# Nanobody substitutions against a DUF4398 domain-containing protein

Target, a DUF4398 domain-containing protein from Gammaproteobacteria: MNIKKNQQPQPLSISLLRAKHFLLAGFIAIAISGCSSSPLAKTAEMERAERTIARVEQARAGQYASNELAQARQKLQAANSALLKKDTVNADRYAIEASLDAELALARAELAQANSVNDEMKNNISILQQEMLRRTKGIQQ

Starting nanobody, numbered sequentially along its chain: QVQLVESGGALVQPGGSLRLSCAASGFISSKAIARWYRQAPGKEREWVAGMILSTGATSYEDSVKGRFTISRDDARNTVYLQMNSLKPEDTAVYYCNVEGAGEYWGQGTQVTVSS

A model of the two together, with the target as the first chain:
């Protein structure tokens, strides 16, 4: 009996999802995971990657971490492409990687700023030491 | 509820161009994703192109990259697929897919590329 063949191999199952059948697509969402938000919209990981990259750009970290920012943007683009193909596993993976690269860019910028402040303090201390030395030398004459 | 209607499929010669339209008859979220698929006789449905409607980001299957362009007209609630430099292997029924709070499919439009 080949009854199973007649129902399973129809590649036209998409055509059976015509407008009126697509209107019943809500049945599938209800049956599976209607509470888990729209799984087909941008994922939480993709939104996080977008926010983190925006933070890098606002911090103007590009001069200190231009490679990391470029890599984060490239991986977000790869996440978008995967999402468009319904490959949510890879979309999330690329988004997580994009966030990590963006976080690295932020850390490098913070380090660069901390080093700049430290260098400024060392210079100020040096100026004060030179001033104190000049005053001491004048007192001894 | 959303209904999608594709149109624009036709018989064209190799090297020709067609523009497919996917008109929506209901609300589509700005966070939705529009996609085009195609199914050639005897083959499985394959993804062709997609667009994230909120950002305009697009992506294309390798064999159509540079020849096909997905676009949209929000005022007309319509998504387009511009197909240039058509080849016989592009012959298929083309389906519009929109995915947001729910997932919706059109009925398909036939594109035939033949001498």
């Amino acid at each position: 009996m080949n009854i199973k063949k007649n129902q399973q191999p129809q590649p036209l199952s998409i055509s059976l999802l015509r407008a009126k059948h697509f209107l019943l697509a809500g049945f599938i969402a209800i049956a599976i995971s209607g509470c888990s938000s729209s799984p087909l919209a941008k994922t939480a990981e993709m939104e996080r990657a977008e926010r983190t990259i925006a933070r890098v750009e606002q911090a103007r970290a590009g001069q200190y971490a231009s490679n990391e920012l470029a890599q984060a943007r490239q991986k977000l683009q790869a996440a978008n492409s995967a999402l468009l193909k319904k490959d949510t596993v890879n979309a999330d993976r690329y988004a997580i990687e994009a966030s990590l690269d963006a976080e690295l860019a932020l850390a490098r910028a913070e380090l660069a700023q901390a080093n700049s402040v430290n260098d400024e303090m060392k210079n100020n201390i040096s100026i004060l030491q030179q001033e104190m030395l000049r005053r001491t030398k004048g007192i001894q004459q | 509820q959303v209904q999608l209607v594709e149109s624009g499929g036709a018989l064209v010669q190799p090297g020709g161009s067609l523009r497919l339209s996917c008109a929506a008859s209901g609300f589509i979220s700005s966070k939705a994703i529009a996609r085009w698929y195609r199914q050639a006789p005897g083959k499985e449905r394959e993804w062709v192109a997609g667009m994230i409607l909120s950002t305009g980001a697009t992506s294309y299957e390798d064999s159509v990259k540079g020849r096909f362009t997905i676009s949209r007209d929000d005022a007309r609630n319509t998504v387009y697929l511009q197909m240039n430099s058509l080849k016989p292997e592009d012959t298929a029924v083309y389906y519009c897919n929109v995915e947001g709070a729910g997932e919706y499919w059109g009925q398909g439009t036939q594109v035939t590329v033949s001498s």

All structures and binding outcomes here are computed predictions, not measurements.

## Round 1: E99D and A101D

Problem: In the binder's CDR3, E99 grazes target K86 and A101 grazes target S38. What happens when both become aspartate?

Solution: The modelled interface deteriorates sharply, and no reliable pose emerges. Shortening one acid while adding another may misplace the loop's charges. The starting design remains the parent, the best design so far.

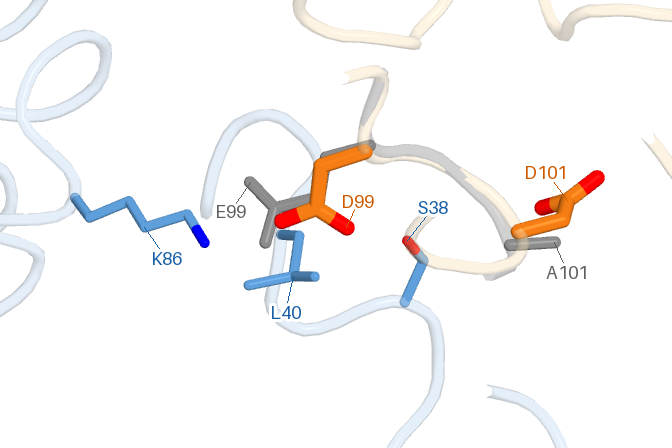
E99D and A101D laid onto the parent's pose, with old side chains gray, new ones orange, and target S38, L40 and K86 blue. Only one of the repeated predictions is pictured each time, with dashes for its possible hydrogen bonds; the description keeps to bonds found in a majority of the models.

## Round 2: T55F and Y104T

Problem: Neither binder T55 in CDR2 nor Y104 in CDR3 keeps steady contact with the target. How do phenylalanine and threonine fare in their places?

Solution: The modelled interface deteriorates greatly, leaving the binder's placement uncertain. The contacts do not explain this, and the pair is dropped.

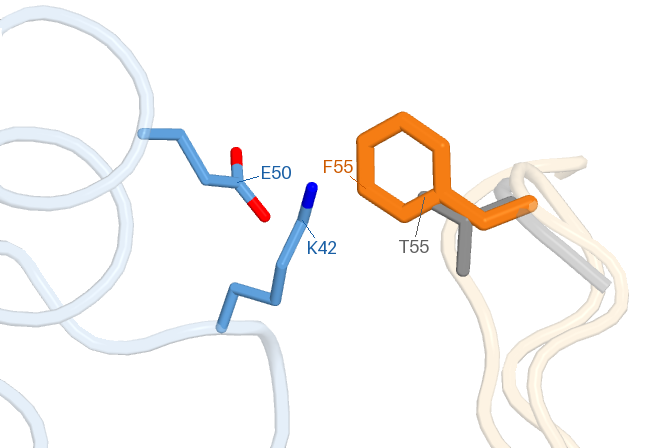
T55F overlaid on the parent's pose, near target K42 and E50.

## Round 3: E99D and E103D

Problem: In CDR3, binder E103 forms a salt bridge with target K86, which binder E99 only brushes. What follows from shortening both acids?

Solution: A large deterioration of the modelled interface follows, with no dependable pose, so the parent stays. Aspartate keeps the charge but may lack the reach for that bridge.

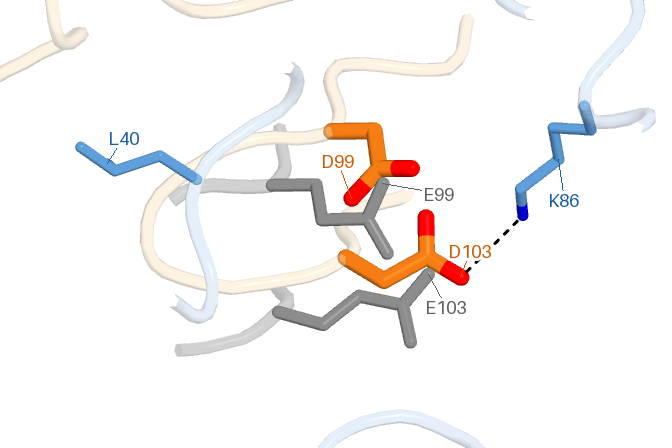
E103D and E99D beside target L40 and K86.

## Round 4: E99W and G100I

Problem: Binder E99 and G100 lightly touch target K86 and L40, respectively. What does hydrophobic bulk do in this part of CDR3?

Solution: The modelled interface deteriorates severely, and the variant, lacking a credible pose, is discarded. Two large neighbours may crowd the loop, or it may need glycine's flexibility.

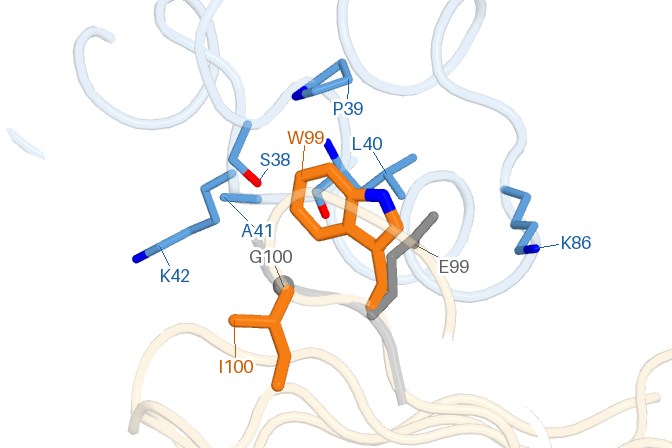
E99W and G100I on the parent's pose, with target S38 through K42 and K86.

## Round 5: S54Y and E103L

Problem: Binder S54 in CDR2 skims target K42, while binder E103 pairs with target K86. What is the effect of tyrosine and leucine here?

Solution: The modelled interface deteriorates markedly and has no settled pose, so the parent is kept. Leucine cannot form the salt bridge, a plausible cost, though tyrosine's bulk could also contribute.

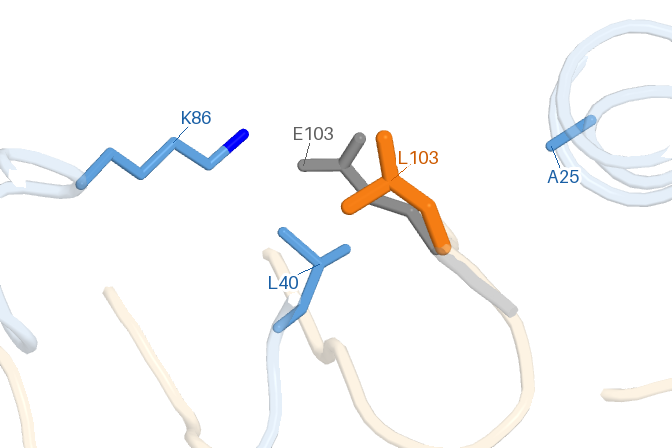
E103L superimposed on the parent's pose, with target A25, L40 and K86.

## Round 6: K31R and S59W

Problem: Binder K31 in CDR1 grazes target A41. Binder S59 in CDR2 hydrogen-bonds to target S81 and rests against it and L84. What if both side chains grow?

Solution: The pair is rejected, as the modelled interface deteriorates steeply and yields no reliable pose. Tryptophan removes serine's hydroxyl and may be too large beside the target helix, but its effect cannot be separated from arginine's.

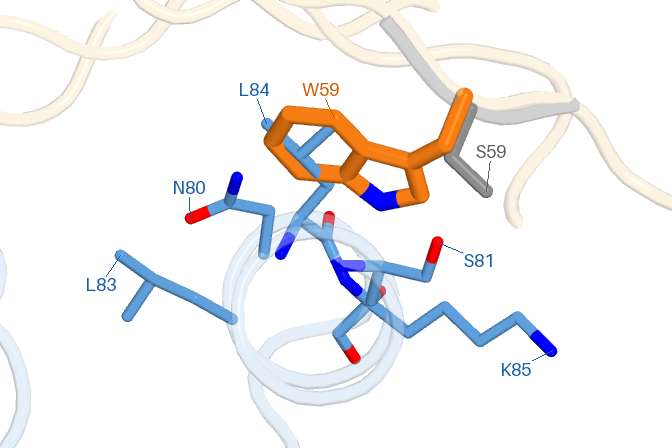
S59W on the parent's pose, beside target N80, S81, L83, L84 and K85.

## Round 7: R35P and A101D

Problem: Binder R35 in CDR1 hydrogen-bonds to the backbone of target L83 and L84 and lies against the likewise positive K86. Binder A101 brushes target S38. How do proline and aspartate compare?

Solution: The modelled interface improves, and both substitutions enter the parent. The pose shifts, with P35 just touching target L84 and K86, and D101 just touching target P39. Binder K31 gains a backbone-to-backbone hydrogen bond with target K42, binder I33 reaches target L84, and binder N97 hydrogen-bonds to target K86. Binder S59 loses its packing against target L84.

Relieving charge repulsion near target K86 may outweigh arginine's lost hydrogen bonds, although R35P is never tested alone.

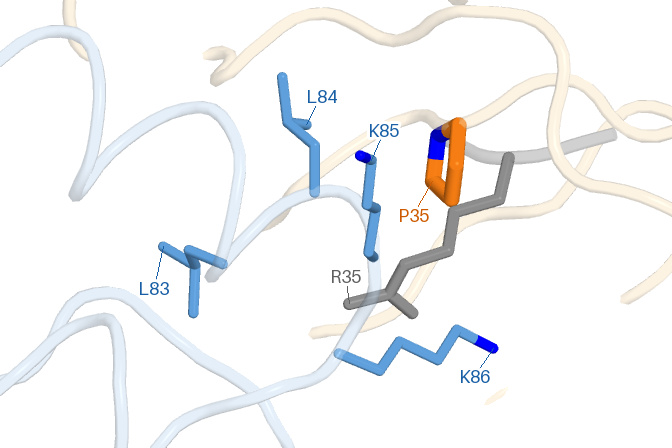
R35P next to target L83, L84, K85 and K86.

## Round 8: I52G and E99D

Problem: Binder I52 in CDR2 leans on target N80 and L84. Binder E99 now lies against target L40 and K86, forming a salt bridge with the latter. What does trimming both do?

Solution: The modelled interface deteriorates heavily, with no trustworthy pose, and neither is kept. Glycine probably leaves a gap against the helix, while aspartate may fall short of glutamate's partners.

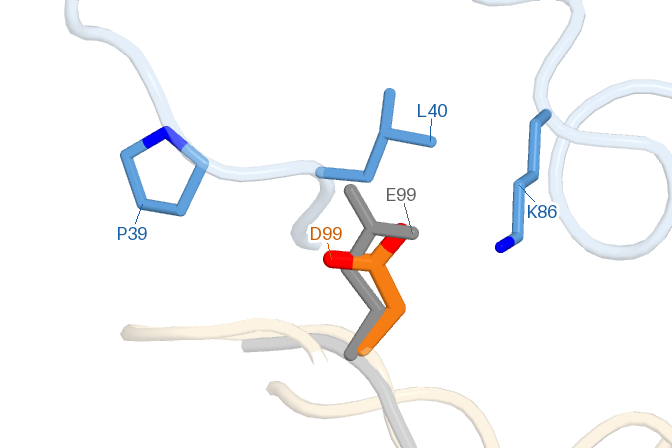
E99D laid onto the parent's pose, with target P39, L40 and K86.

## Round 9: G50D and E99K

Problem: Binder G50 in CDR2 grazes target L84, and binder E99 pairs with target K86. What comes of adding one charge and reversing the other?

Solution: The modelled interface deteriorates drastically, the pose is unresolved, and the parent stands. An acid beside the target's leucine and a lysine facing its lysine are both likely mismatches.

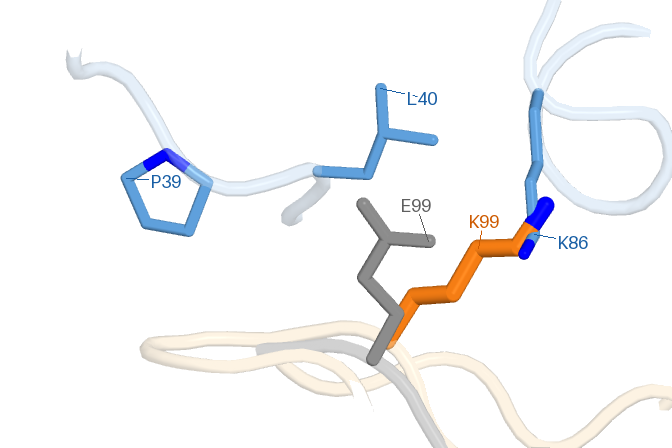
E99K overlaid on the parent's pose, with target P39, L40 and K86.

## Round 10: I33L and E99Q

Problem: Binder I33 in CDR1 sits against target L83 and L84, and binder E99 contacts target L40 and K86. How do the similarly sized leucine and glutamine perform?

Solution: The modelled interface deteriorates greatly, so both are dropped. L33 contacts target L40, A41 and L83 but leaves L84. Q99 stays against target L40 and hydrogen-bonds to its backbone, without the salt bridge. Binder I52 gains contact with target K42, while binder K31 loses its backbone bond to that residue. The new contacts apparently fail to repay the losses.

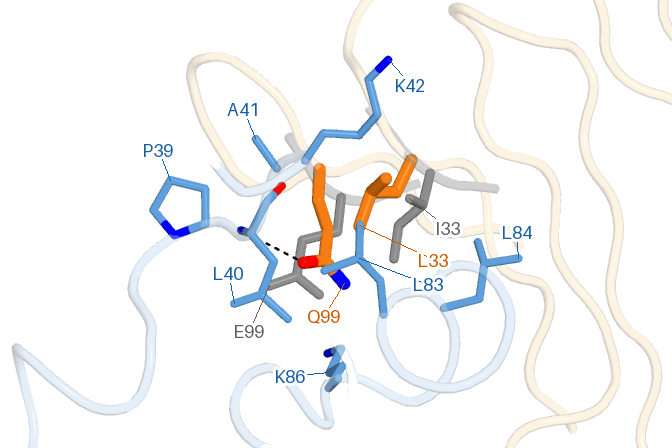
I33L and E99Q among target P39 through K42, L83, L84 and K86.

## Round 11: I33T and E99Q

Problem: Suppose binder I33, against target L83 and L84, becomes threonine instead, while glutamine again replaces the acid paired with target K86. What results?

Solution: The parent is retained, because the modelled interface deteriorates sharply. T33 still meets both leucines and Q99 meets target L40 and K86, but the salt bridge and binder N97's hydrogen bond to K86 are gone. Those losses may matter, as may putting polar threonine against a hydrophobic patch.

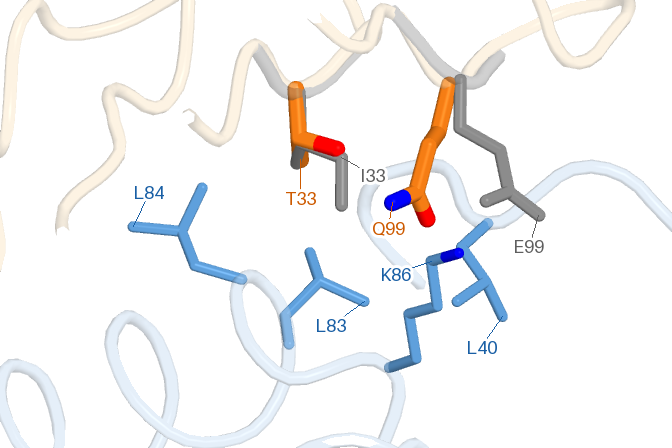
I33T and E99Q with the parent laid onto the new pose, near target L40, L83, L84 and K86.

## Round 12: G50R and E99W

Problem: Binder G50 skims target L84, and binder E99 lies against target L40 and K86. What do arginine and tryptophan bring?

Solution: They bring a severe deterioration of the modelled interface, without a credible pose, and are discarded. Arginine may not fit in glycine's space, and tryptophan may also be oversized.

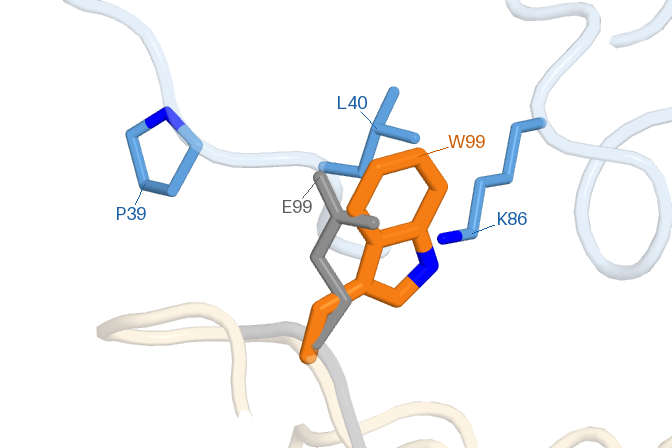
E99W on the parent's pose, with target P39, L40 and K86.

## Round 13: M51V and E99Y

Problem: Binder M51 in CDR2 lightly touches target L84, while binder E99 holds its salt bridge to target K86. What happens with valine and tyrosine?

Solution: With this pair the modelled interface improves, and the variant becomes the parent. V51 remains marginal to target L84, whereas Y99 settles against target P39, A41 and K86. A salt bridge from position 99 is therefore dispensable in this setting. The aromatic ring may suit the nonpolar surfaces of proline, alanine and the lysine stem, though valine could share the credit.

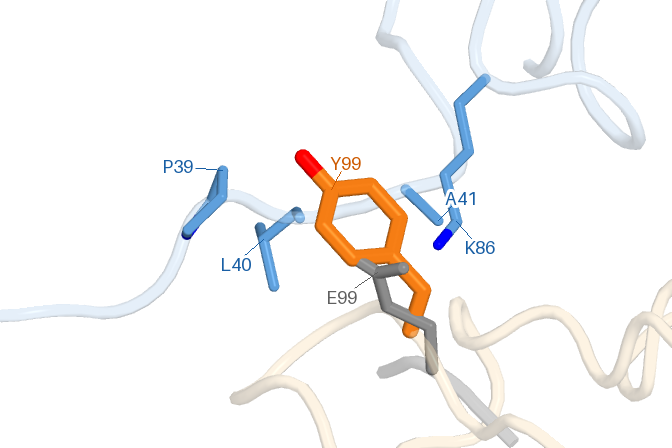
E99Y beside target P39, L40, A41 and K86.

## Round 14: I52L and T55R

Problem: Binder I52 now covers target N80, L83 and L84, and binder T55 grazes target K42 and E50. How do leucine and arginine fare in CDR2?

Solution: The modelled interface deteriorates steeply, and neither is carried forward. L52 leaves the helix for target K42. R55 forms a salt bridge with target E50 but approaches the positive K42, and binder T58 loses a backbone hydrogen bond to target Q77. The new bridge seems insufficient to offset repulsion and lost helix contacts.

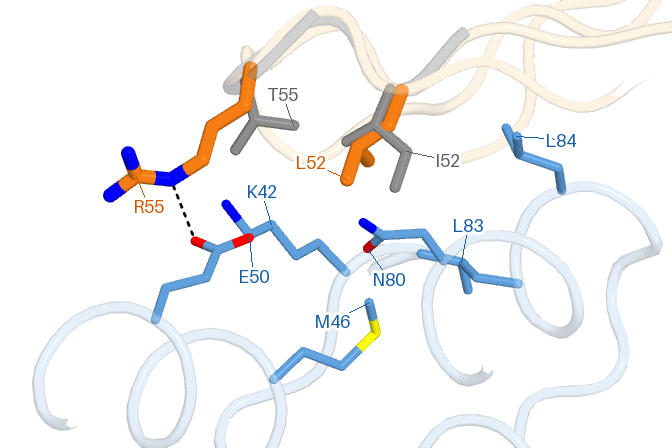
I52L and T55R with target K42, M46, E50, N80, L83 and L84.

## Round 15: I33D and G50Y

Problem: Binder I33 nestles against target A41, L83 and L84, and binder G50 brushes that same L84. What do aspartate and tyrosine do here?

Solution: The modelled interface deteriorates drastically, no dependable pose is found, and the parent stays. Burying an acid against leucines is probably costly, and tyrosine may crowd the site.

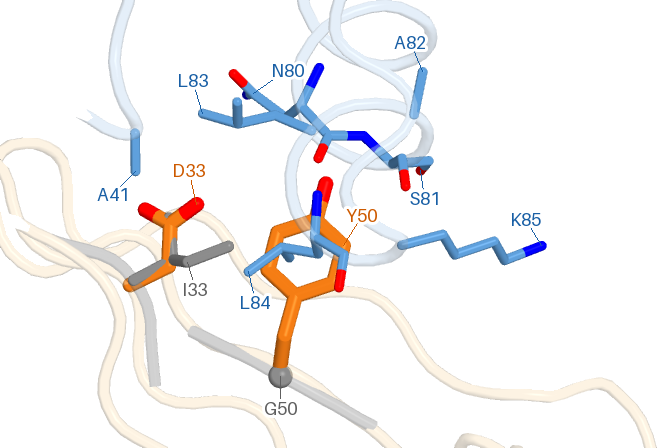
I33D and G50Y overlaid on the parent's pose, with target A41 and N80 through K85.

## Round 16: A32Y and G100Y

Problem: Binder A32 in CDR1 just reaches target A41, and binder G100 skims target P39, L40 and A41. What if both become tyrosine?

Solution: A large deterioration of the modelled interface rules the pair out. Y100 rests on target A41, while Y32 finds no lasting partner. Binder K31 loses its backbone bond and packing with target K42, along with its salt bridge to target E47. The added bulk may displace CDR1.

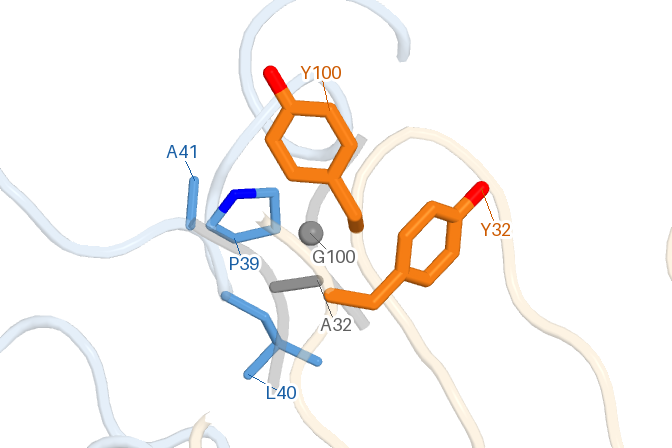
G100Y and A32Y near target P39, L40 and A41.

## Round 17: N97S and D101A

Problem: In CDR3, binder N97 hydrogen-bonds to target K86, and binder D101 grazes target S38, P39 and L40. What follows from shortening the first and restoring alanine at the second?

Solution: The modelled interface deteriorates, though less than in the earlier setbacks, and the parent is kept. S97 has no steady contact, and binder K31 stops packing against target K42. A101 gains a backbone-to-backbone hydrogen bond with target P39, which apparently does not compensate. Serine is probably too short to reach target K86.

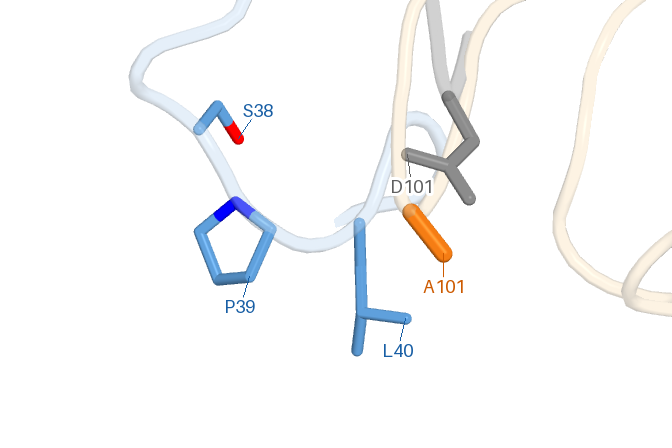
D101A beside target S38, P39 and L40.

## What this target wants from a binder

The best design carries R35P, M51V, E99Y and A101D. Its modelled interface improves greatly on the start and is predicted with moderate confidence.

Final sequence: QVQLVESGGALVQPGGSLRLSCAASGFISSKAIAPWYRQAPGKEREWVAGVILSTGATSYEDSVKGRFTISRDDARNTVYLQMNSLKPEDTAVYYCNVYGDGEYWGQGTQVTVSS

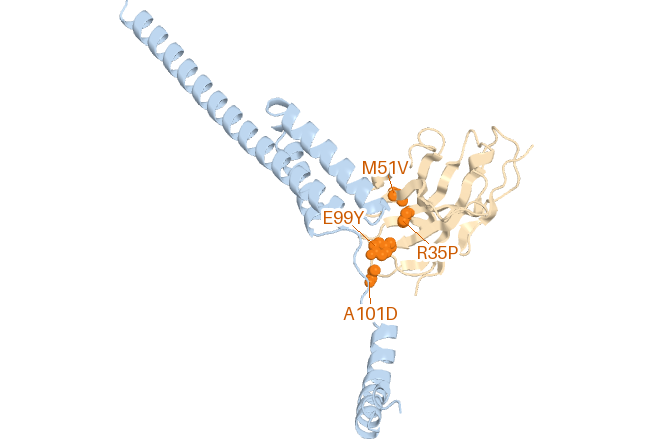
The whole final complex, with the target pale blue, the binder pale orange, and side chains that differ from the start as orange spheres.

The predictions favor hydrophobic cover for target L83 and L84, supplied by binder I33 and I52. Framework W47, never varied, adds packing and a hydrogen bond to the backbone of target L84. Along the same helix, small binder residues A57, T58 and S59 meet target N80, Q77 and S81, respectively.

Around target K86, they favor an acid with reach at binder E103, a hydrogen-bonding amide at N97, tyrosine at 99 and a compact, uncharged residue at 35. Binder Y99 also covers target P39 and A41. Binder K31 and S54 hydrogen-bond to target K42, and K31's positive charge pairs with target E47.

The predictions disfavor positive charge facing target K86, replacing either isoleucine even with leucine, and enlarging binder G50, S59 or G100. Since all substitutions come in pairs, each single-position preference remains an inference.